# Minibinder design review: KTSC domain-containing protein

The target is a KTSC domain-containing protein from unclassified Caudoviricetes.

Target sequence: MALPGEMLKVTFPAKIYIASTMYEFSVELDYTFWEDGSYTTFQVRMLVPGWPESVFPLQFKESLLKDQNFKSQMTKHIQKVRHYELNGG

Starting binder: MSRIQRLIAEYEEAKRNIAAGNFHYAGKPEPTETEKQNALYILGLKIYERAHEILADLRADGDGDADDIVLAEQLKQQIRQEIQQLEQQQ

The two are predicted to dock like this:
Amino acid sequence: MALPGEMLKVTFPAKIYIASTMYEFSVELDYTFWEDGSYTTFQVRMLVPGWPESVFPLQFKESLLKDQNFKSQMTKHIQKVRHYELNGG
Amino acid sequence: MSRIQRLIAEYEEAKRNIAAGNFHYAGKPEPTETEKQNALYILGLKIYERAHEILADLRADGDGDADDIVLAEQLKQQIRQEIQQLEQQQ
Repeated sequence: MALPGEMLKVTFPAKIYIASTMYEFSVELDYTFWEDGSYTTFQVRMLVPGWPESVFPLQFKESLLKDQNFKSQMTKHIQKVRHYELNGG
Repeated sequence: MSRIQRLIAEYEEAKRNIAAGNFHYAGKPEPTETEKQNALYILGLKIYERAHEILADLRADGDGDADDIVLAEQLKQQIRQEIQQLEQQQ
């Protein structure tokens, strides 16, 4: 079945707490945006200068994508990019 | 202390805090081993990024301290090995 939306990417500063410290780091998200306004995510990567392109370990990626705080950040940045593209830019 | 010496100290302290379960606010349950491993993974990549930046600065400066260059290289290699071990546990 052909996907109705394009395979898209977004990069955003993500905030995650580690050992009581908030770390901001760049995350790249692969997703498809559907005509009904929903989206589906396929991949999340941490972008680390000097390190080969990395993907979170599978178990961490699964827990991150289910985390409501991280989901809120994903939704915010996806909607911002889609709003920009739909309004010419 | 130099920038890289401070970063090494920060990394080792953060690892101790993770091992002790001290990365949640008070009243939270003890973190699982998986949560500790995920925290170590994210910490390692962040410290690697900072070590990479310090090393680049030292190499660009013609007067960069040779001992600090070695420390930055060693820290990057240490983290690469530690992350590889974490990935093998997944």

All structures and binding effects here are computational predictions rather than laboratory measurements.

## A14S

The predicted verdict on A14S is an equivalent binder. Neither alanine nor serine at this helix 1 position makes steady contact with the target. The starting design remains the reference.

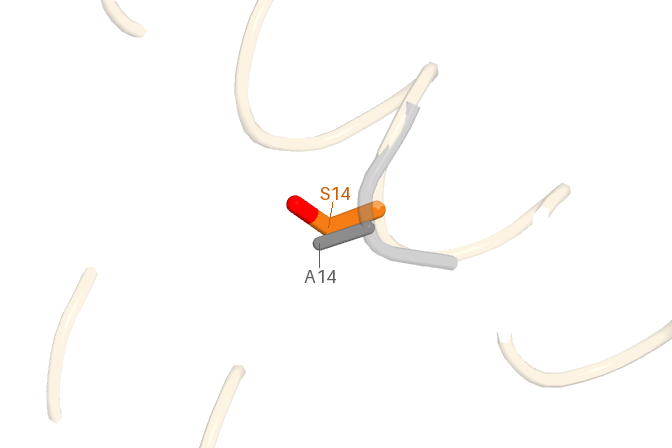
Binder mutation A14S, with the old side chain gray and the new one orange; no target residue (blue in these close-ups) is near enough to draw. Only one of the repeated predictions is pictured each time, with dashes for its possible hydrogen bonds; the discussion ignores those that don't recur across predictions.

## F23Y, I42F and Q90H

With F23Y, I42F and Q90H in place, predicted binding stays level. Loop position 23 still touches target A19. In helix 2, F42 keeps target F25 and M46 but trades F60 for I16, I18, Y23 and F56. Terminal H90 exchanges packing on target P57 for a hydrogen bond to Q59. The wider contacts bring no net benefit, and the reference stands.

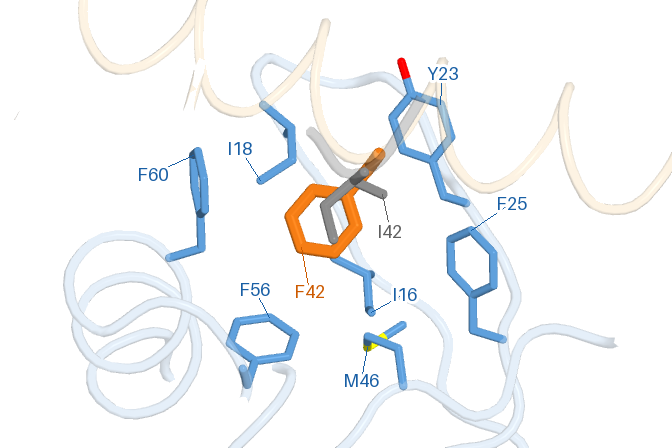
Binder I42F among target I16, I18, Y23, F25, M46, F56 and F60.

## N38H and K46Q

After N38H and K46Q, both in helix 2, predicted affinity matches the reference. H38 meets target F60 as asparagine did. Q46 gives up lysine's hydrogen bond to the target E24 backbone and rests against Y23, F25 and M46. The binder repositions, gaining some contacts and losing others. Neither mutation is kept.

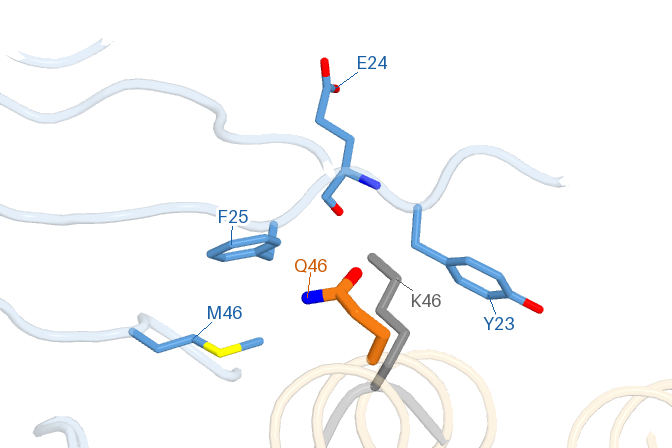
Binder K46Q beside target Y23, E24, F25 and M46.

## F23W, N38S and E49L

Following F23W, N38S and E49L, the binder is expected to bind far more weakly. The original residues touch target A19, F60 and P49, respectively. This candidate has no reliable placement on the target, so contacts cannot explain the loss or assign it to one mutation. All three are discarded.

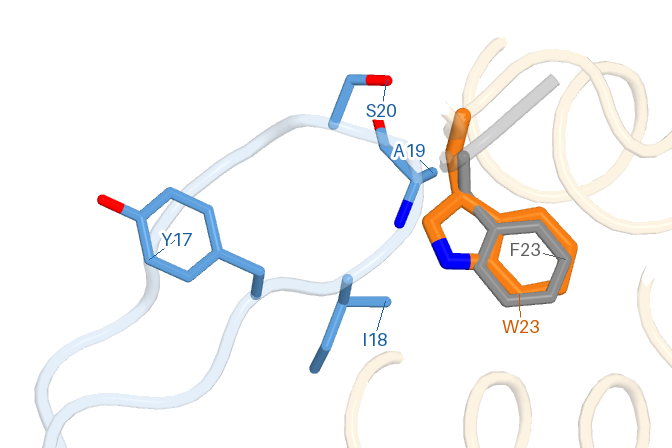
Binder F23W laid onto the earlier pose, near target Y17, I18, A19 and S20.

## Y25F and K46I

Y25F and K46I are modeled together and appear to enhance binding greatly. Binder Y25, in the loop, has no steady contact, whereas phenylalanine nestles against target K15, I16, F25, L64, D67 and N69. I46 replaces the backbone hydrogen bond to target E24 with packing on Y23 and F25. The pose shifts, bringing helix 1 against target I18 and Y23.

Shedding a hydroxyl and a charge plausibly makes these largely nonpolar surfaces easier to bury, though neither mutation is tested alone. This candidate becomes the reference.

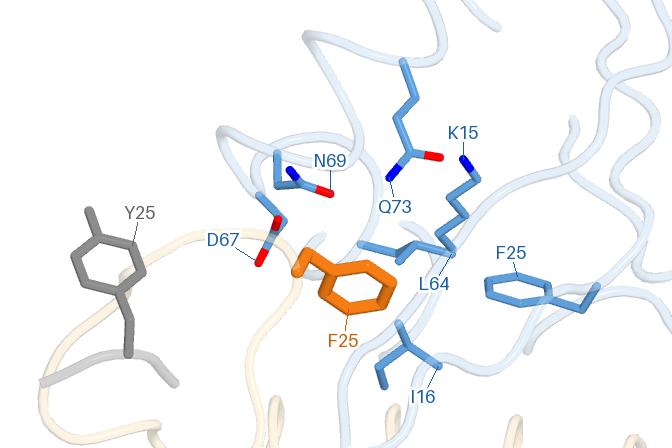
Binder Y25F, with the old binder laid onto the new pose, among target K15, I16, F25, L64, D67, N69 and Q73.

## E49Q and E87L

E49Q with E87L leaves the complex's predicted stability unchanged. Position 49 in helix 2 still touches target P49, and L87 in helix 3 reaches target P57, where glutamate had no steady contact. Binder N38 loses its hydrogen bond to target S63, while a like-charge approach between binder E35 and target D67 disappears. The reference is retained.

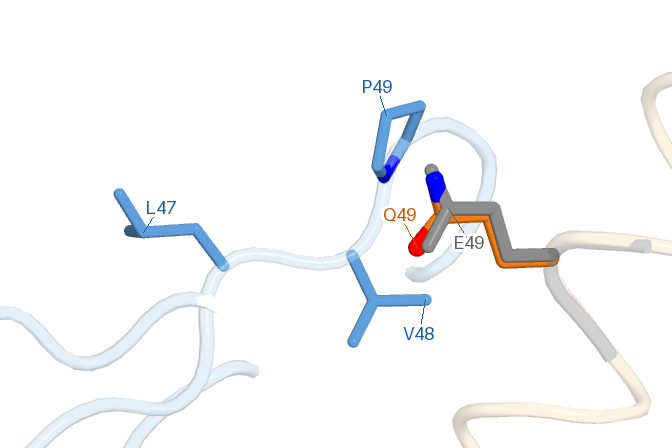
Binder E49Q near target L47, V48 and P49.

## N38V

The predicted verdict on N38V is an improved binder. Valine exchanges the hydrogen bond to target S63 for packing on F60, and binder T34 regains its hydrogen bond to target Q59. A compact nonpolar side chain probably suits this aromatic neighbor better than a polar one. N38V joins the reference.

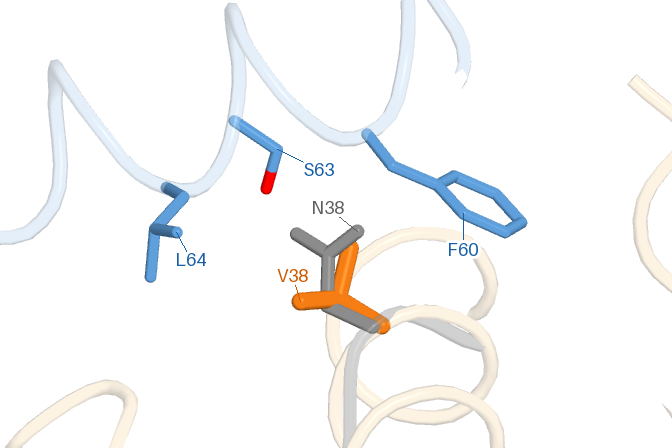
Binder N38V beside target F60, S63 and L64.

## H24I and I46W

With H24I and I46W in place, computed binding holds steady. Loop position 24 keeps its packing and backbone hydrogen bond with target Y17, a bond that needs no particular side chain. W46 retains target Y23 and bonds to the E24 backbone, but loses target F25, as does binder F25. Neither mutation is carried forward.

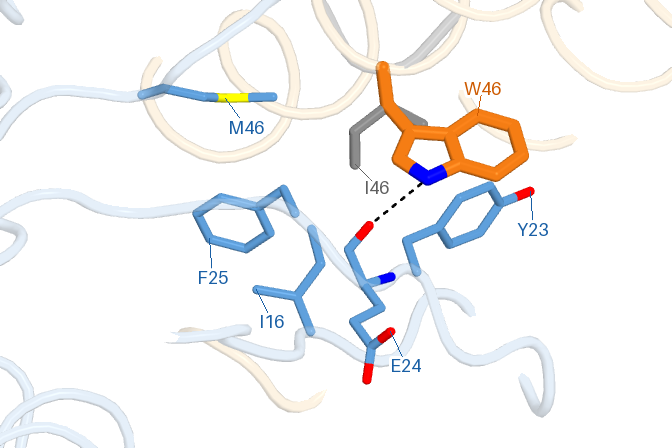
Binder I46W near target I16, Y23, E24, F25 and M46.

## E87D and Q90F

After E87D and Q90F, the binder shows a large predicted loss of affinity. In the reference, both positions rest on target P57. The shorter D87 only grazes it, and F90 keeps only Q59 and F60. Binder L86 also loses target F60. A loosened hold by the end of helix 3 may be responsible, but the mutations' effects cannot be separated. Both are dropped.

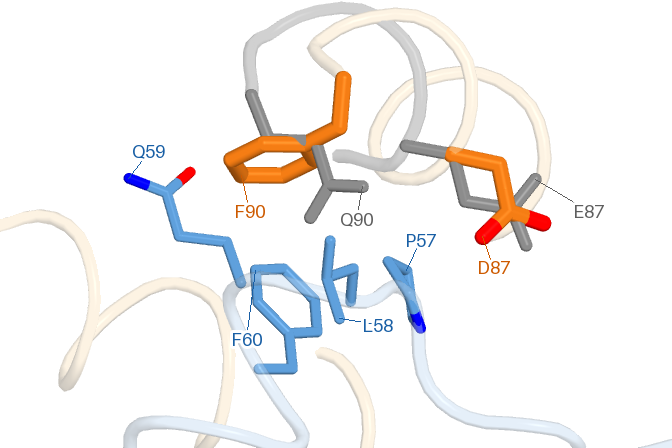
Binder Q90F and E87D beside target P57, L58, Q59 and F60.

## L43F and Q90I

Following L43F and Q90I, the binder is expected to bind about as strongly as before. F43 in helix 2 covers target I18 and Y23 as leucine does, and I90 preserves contact with target P57, Q59 and F60. Different side chains seem to fill the same roles, and the reference stands.

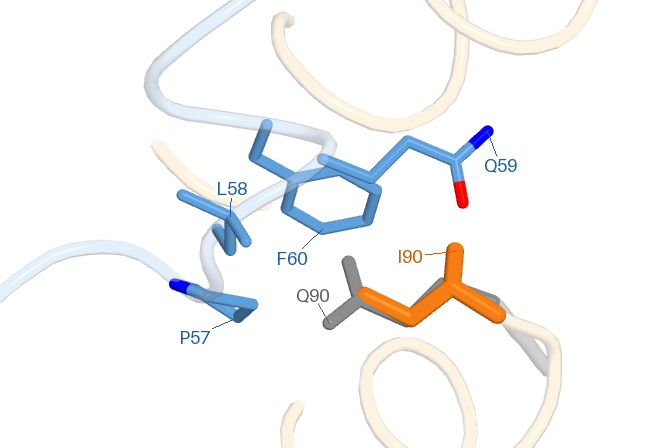
Binder Q90I beside target P57, L58, Q59 and F60.

## N17Q

Modeled alone, N17Q appears to leave binding unaffected. Either amide at this helix 1 position touches target A19. Added loop contacts with target D67 and N69 bring no clear benefit, and N17 stays.

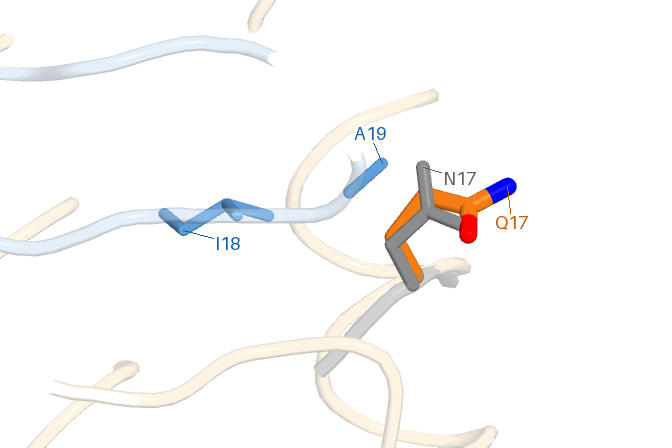
Binder N17Q near target I18 and A19.

## I46P

I46P is predicted to destabilize the complex severely. Proline keeps target Y23 but loses target F25. Binder F25 also loses target F25, and binder I42 loses target M46. Because the candidate carrying W46 tolerates losing the same contacts with target F25, the likelier cause is proline distorting helix 2, as it cannot donate a backbone hydrogen bond. I46 stays.

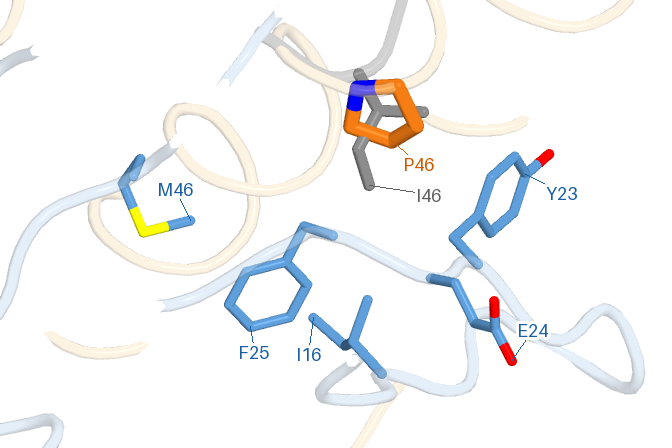
Binder I46P near target I16, Y23, E24, F25 and M46.

## E10Q, G27D and Y48W

For E10Q, G27D and Y48W, the predicted verdict is an improved binder. Q10 in helix 1 keeps the hydrogen bond to target Y23, though not the packing. Loop residue G27 grazes target D67, while aspartate has no steady contact. W48 in helix 2 loses tyrosine's hydrogen bond to the target G50 backbone, but still lies against G50 and W51 and adds V48. The larger ring may cover this nonpolar loop better, although its contribution is not isolated. All three enter the reference.

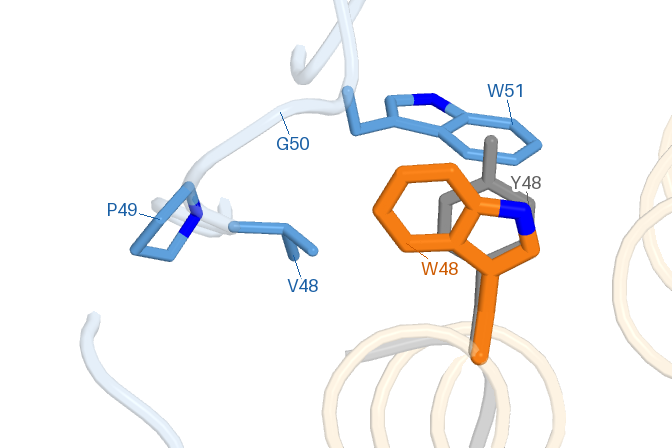
Binder Y48W against target V48, P49, G50 and W51.

## F23L, E49V and Q90Y

With F23L, E49V and Q90Y in place, predicted binding falls. Binder F23 packs against target I18, whereas leucine only brushes Y17 and I18. V49 keeps target V48 and P49. Y90 loses target P57 and the hydrogen bond to the Q59 backbone, echoing F90's loss of P57. Either the loop or the terminus could account for the decline, and the reference is retained.

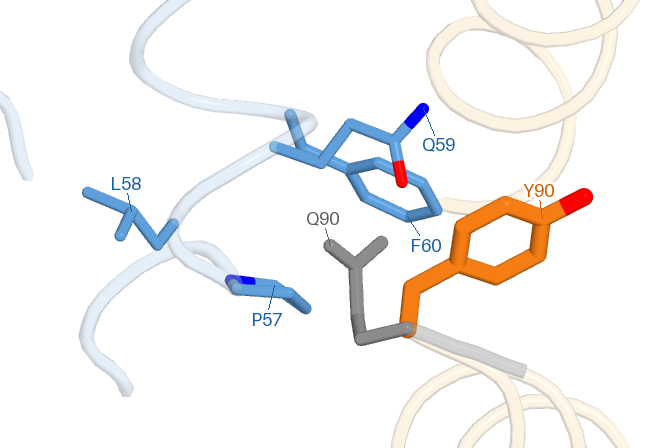
Binder Q90Y beside target P57, L58, Q59 and F60.

## E87P

After E87P, predicted affinity is on a par with the reference. Proline keeps target P57 and adds F60 and a backbone hydrogen bond to Q59, while binder T34 loses Q59 and binder Q90 loses P57. Proline is probably tolerated because helix 3 ends nearby. E87 stays.

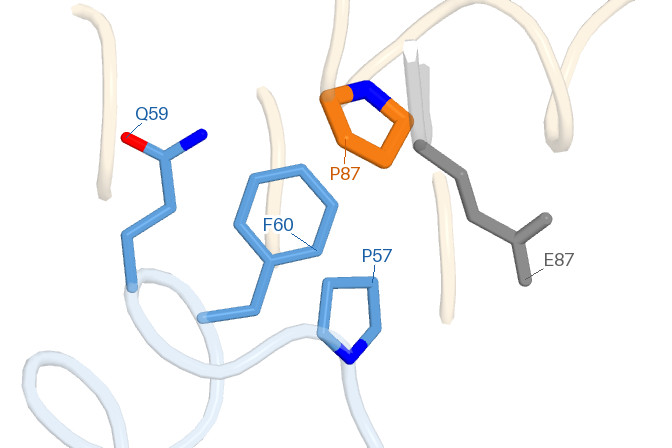
Binder E87P near target P57, Q59 and F60.

## E49Q

Following E49Q alone, the binder is expected to bind as strongly as before. Glutamine touches target V48 and P49 just as glutamate does, suggesting that the charge matters little. Binder F25 loses contact with target D67, and the reference stands.

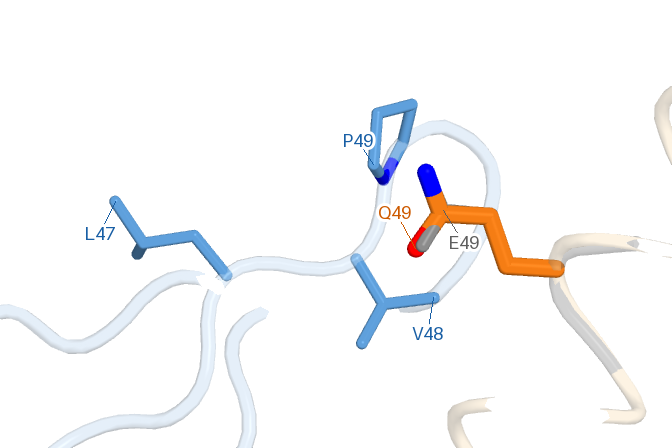
Binder E49Q beside target L47, V48 and P49.

## The final design

The best design carries E10Q, Y25F, G27D, N38V, K46I and Y48W. It is predicted to bind far better than the start, with a confidently modeled interface.

Final binder: MSRIQRLIAQYEEAKRNIAAGNFHFADKPEPTETEKQVALYILGLIIWERAHEILADLRADGDGDADDIVLAEQLKQQIRQEIQQLEQQQ

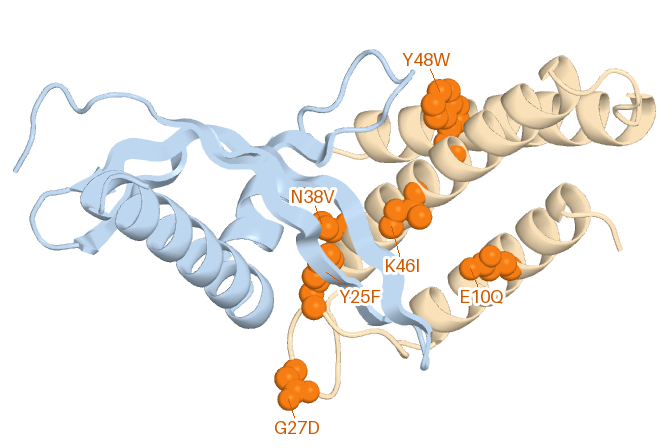
The final complex, with the target pale blue, the binder pale orange and side chains that differ from the start as orange spheres.

## What this target wants

The predictions favor a largely nonpolar face on binder helix 2. Compact V38 and aromatic Y41 meet target F60, while binder I42, L43, L45 and I46 cover target I18, Y23, F25 and M46. Binder W48, L45, R80 and I83 gather around target W51. In the binder's loop, the favored arrangement puts phenylalanine at 25 against target I16 and L64, with backbone bonds from positions 22 and 24 to target A19 and Y17.

At the binder's C-terminus, the predictions favor keeping contact with target P57, as E87 and Q90 do. They argue against proline at 46. With less certainty, since these mutations come only in combinations, they also discourage D87, phenylalanine or tyrosine at 90, and leucine or tryptophan at 23. Added bulk at 42, 43 or 46 shows no predicted advantage in the combinations tried.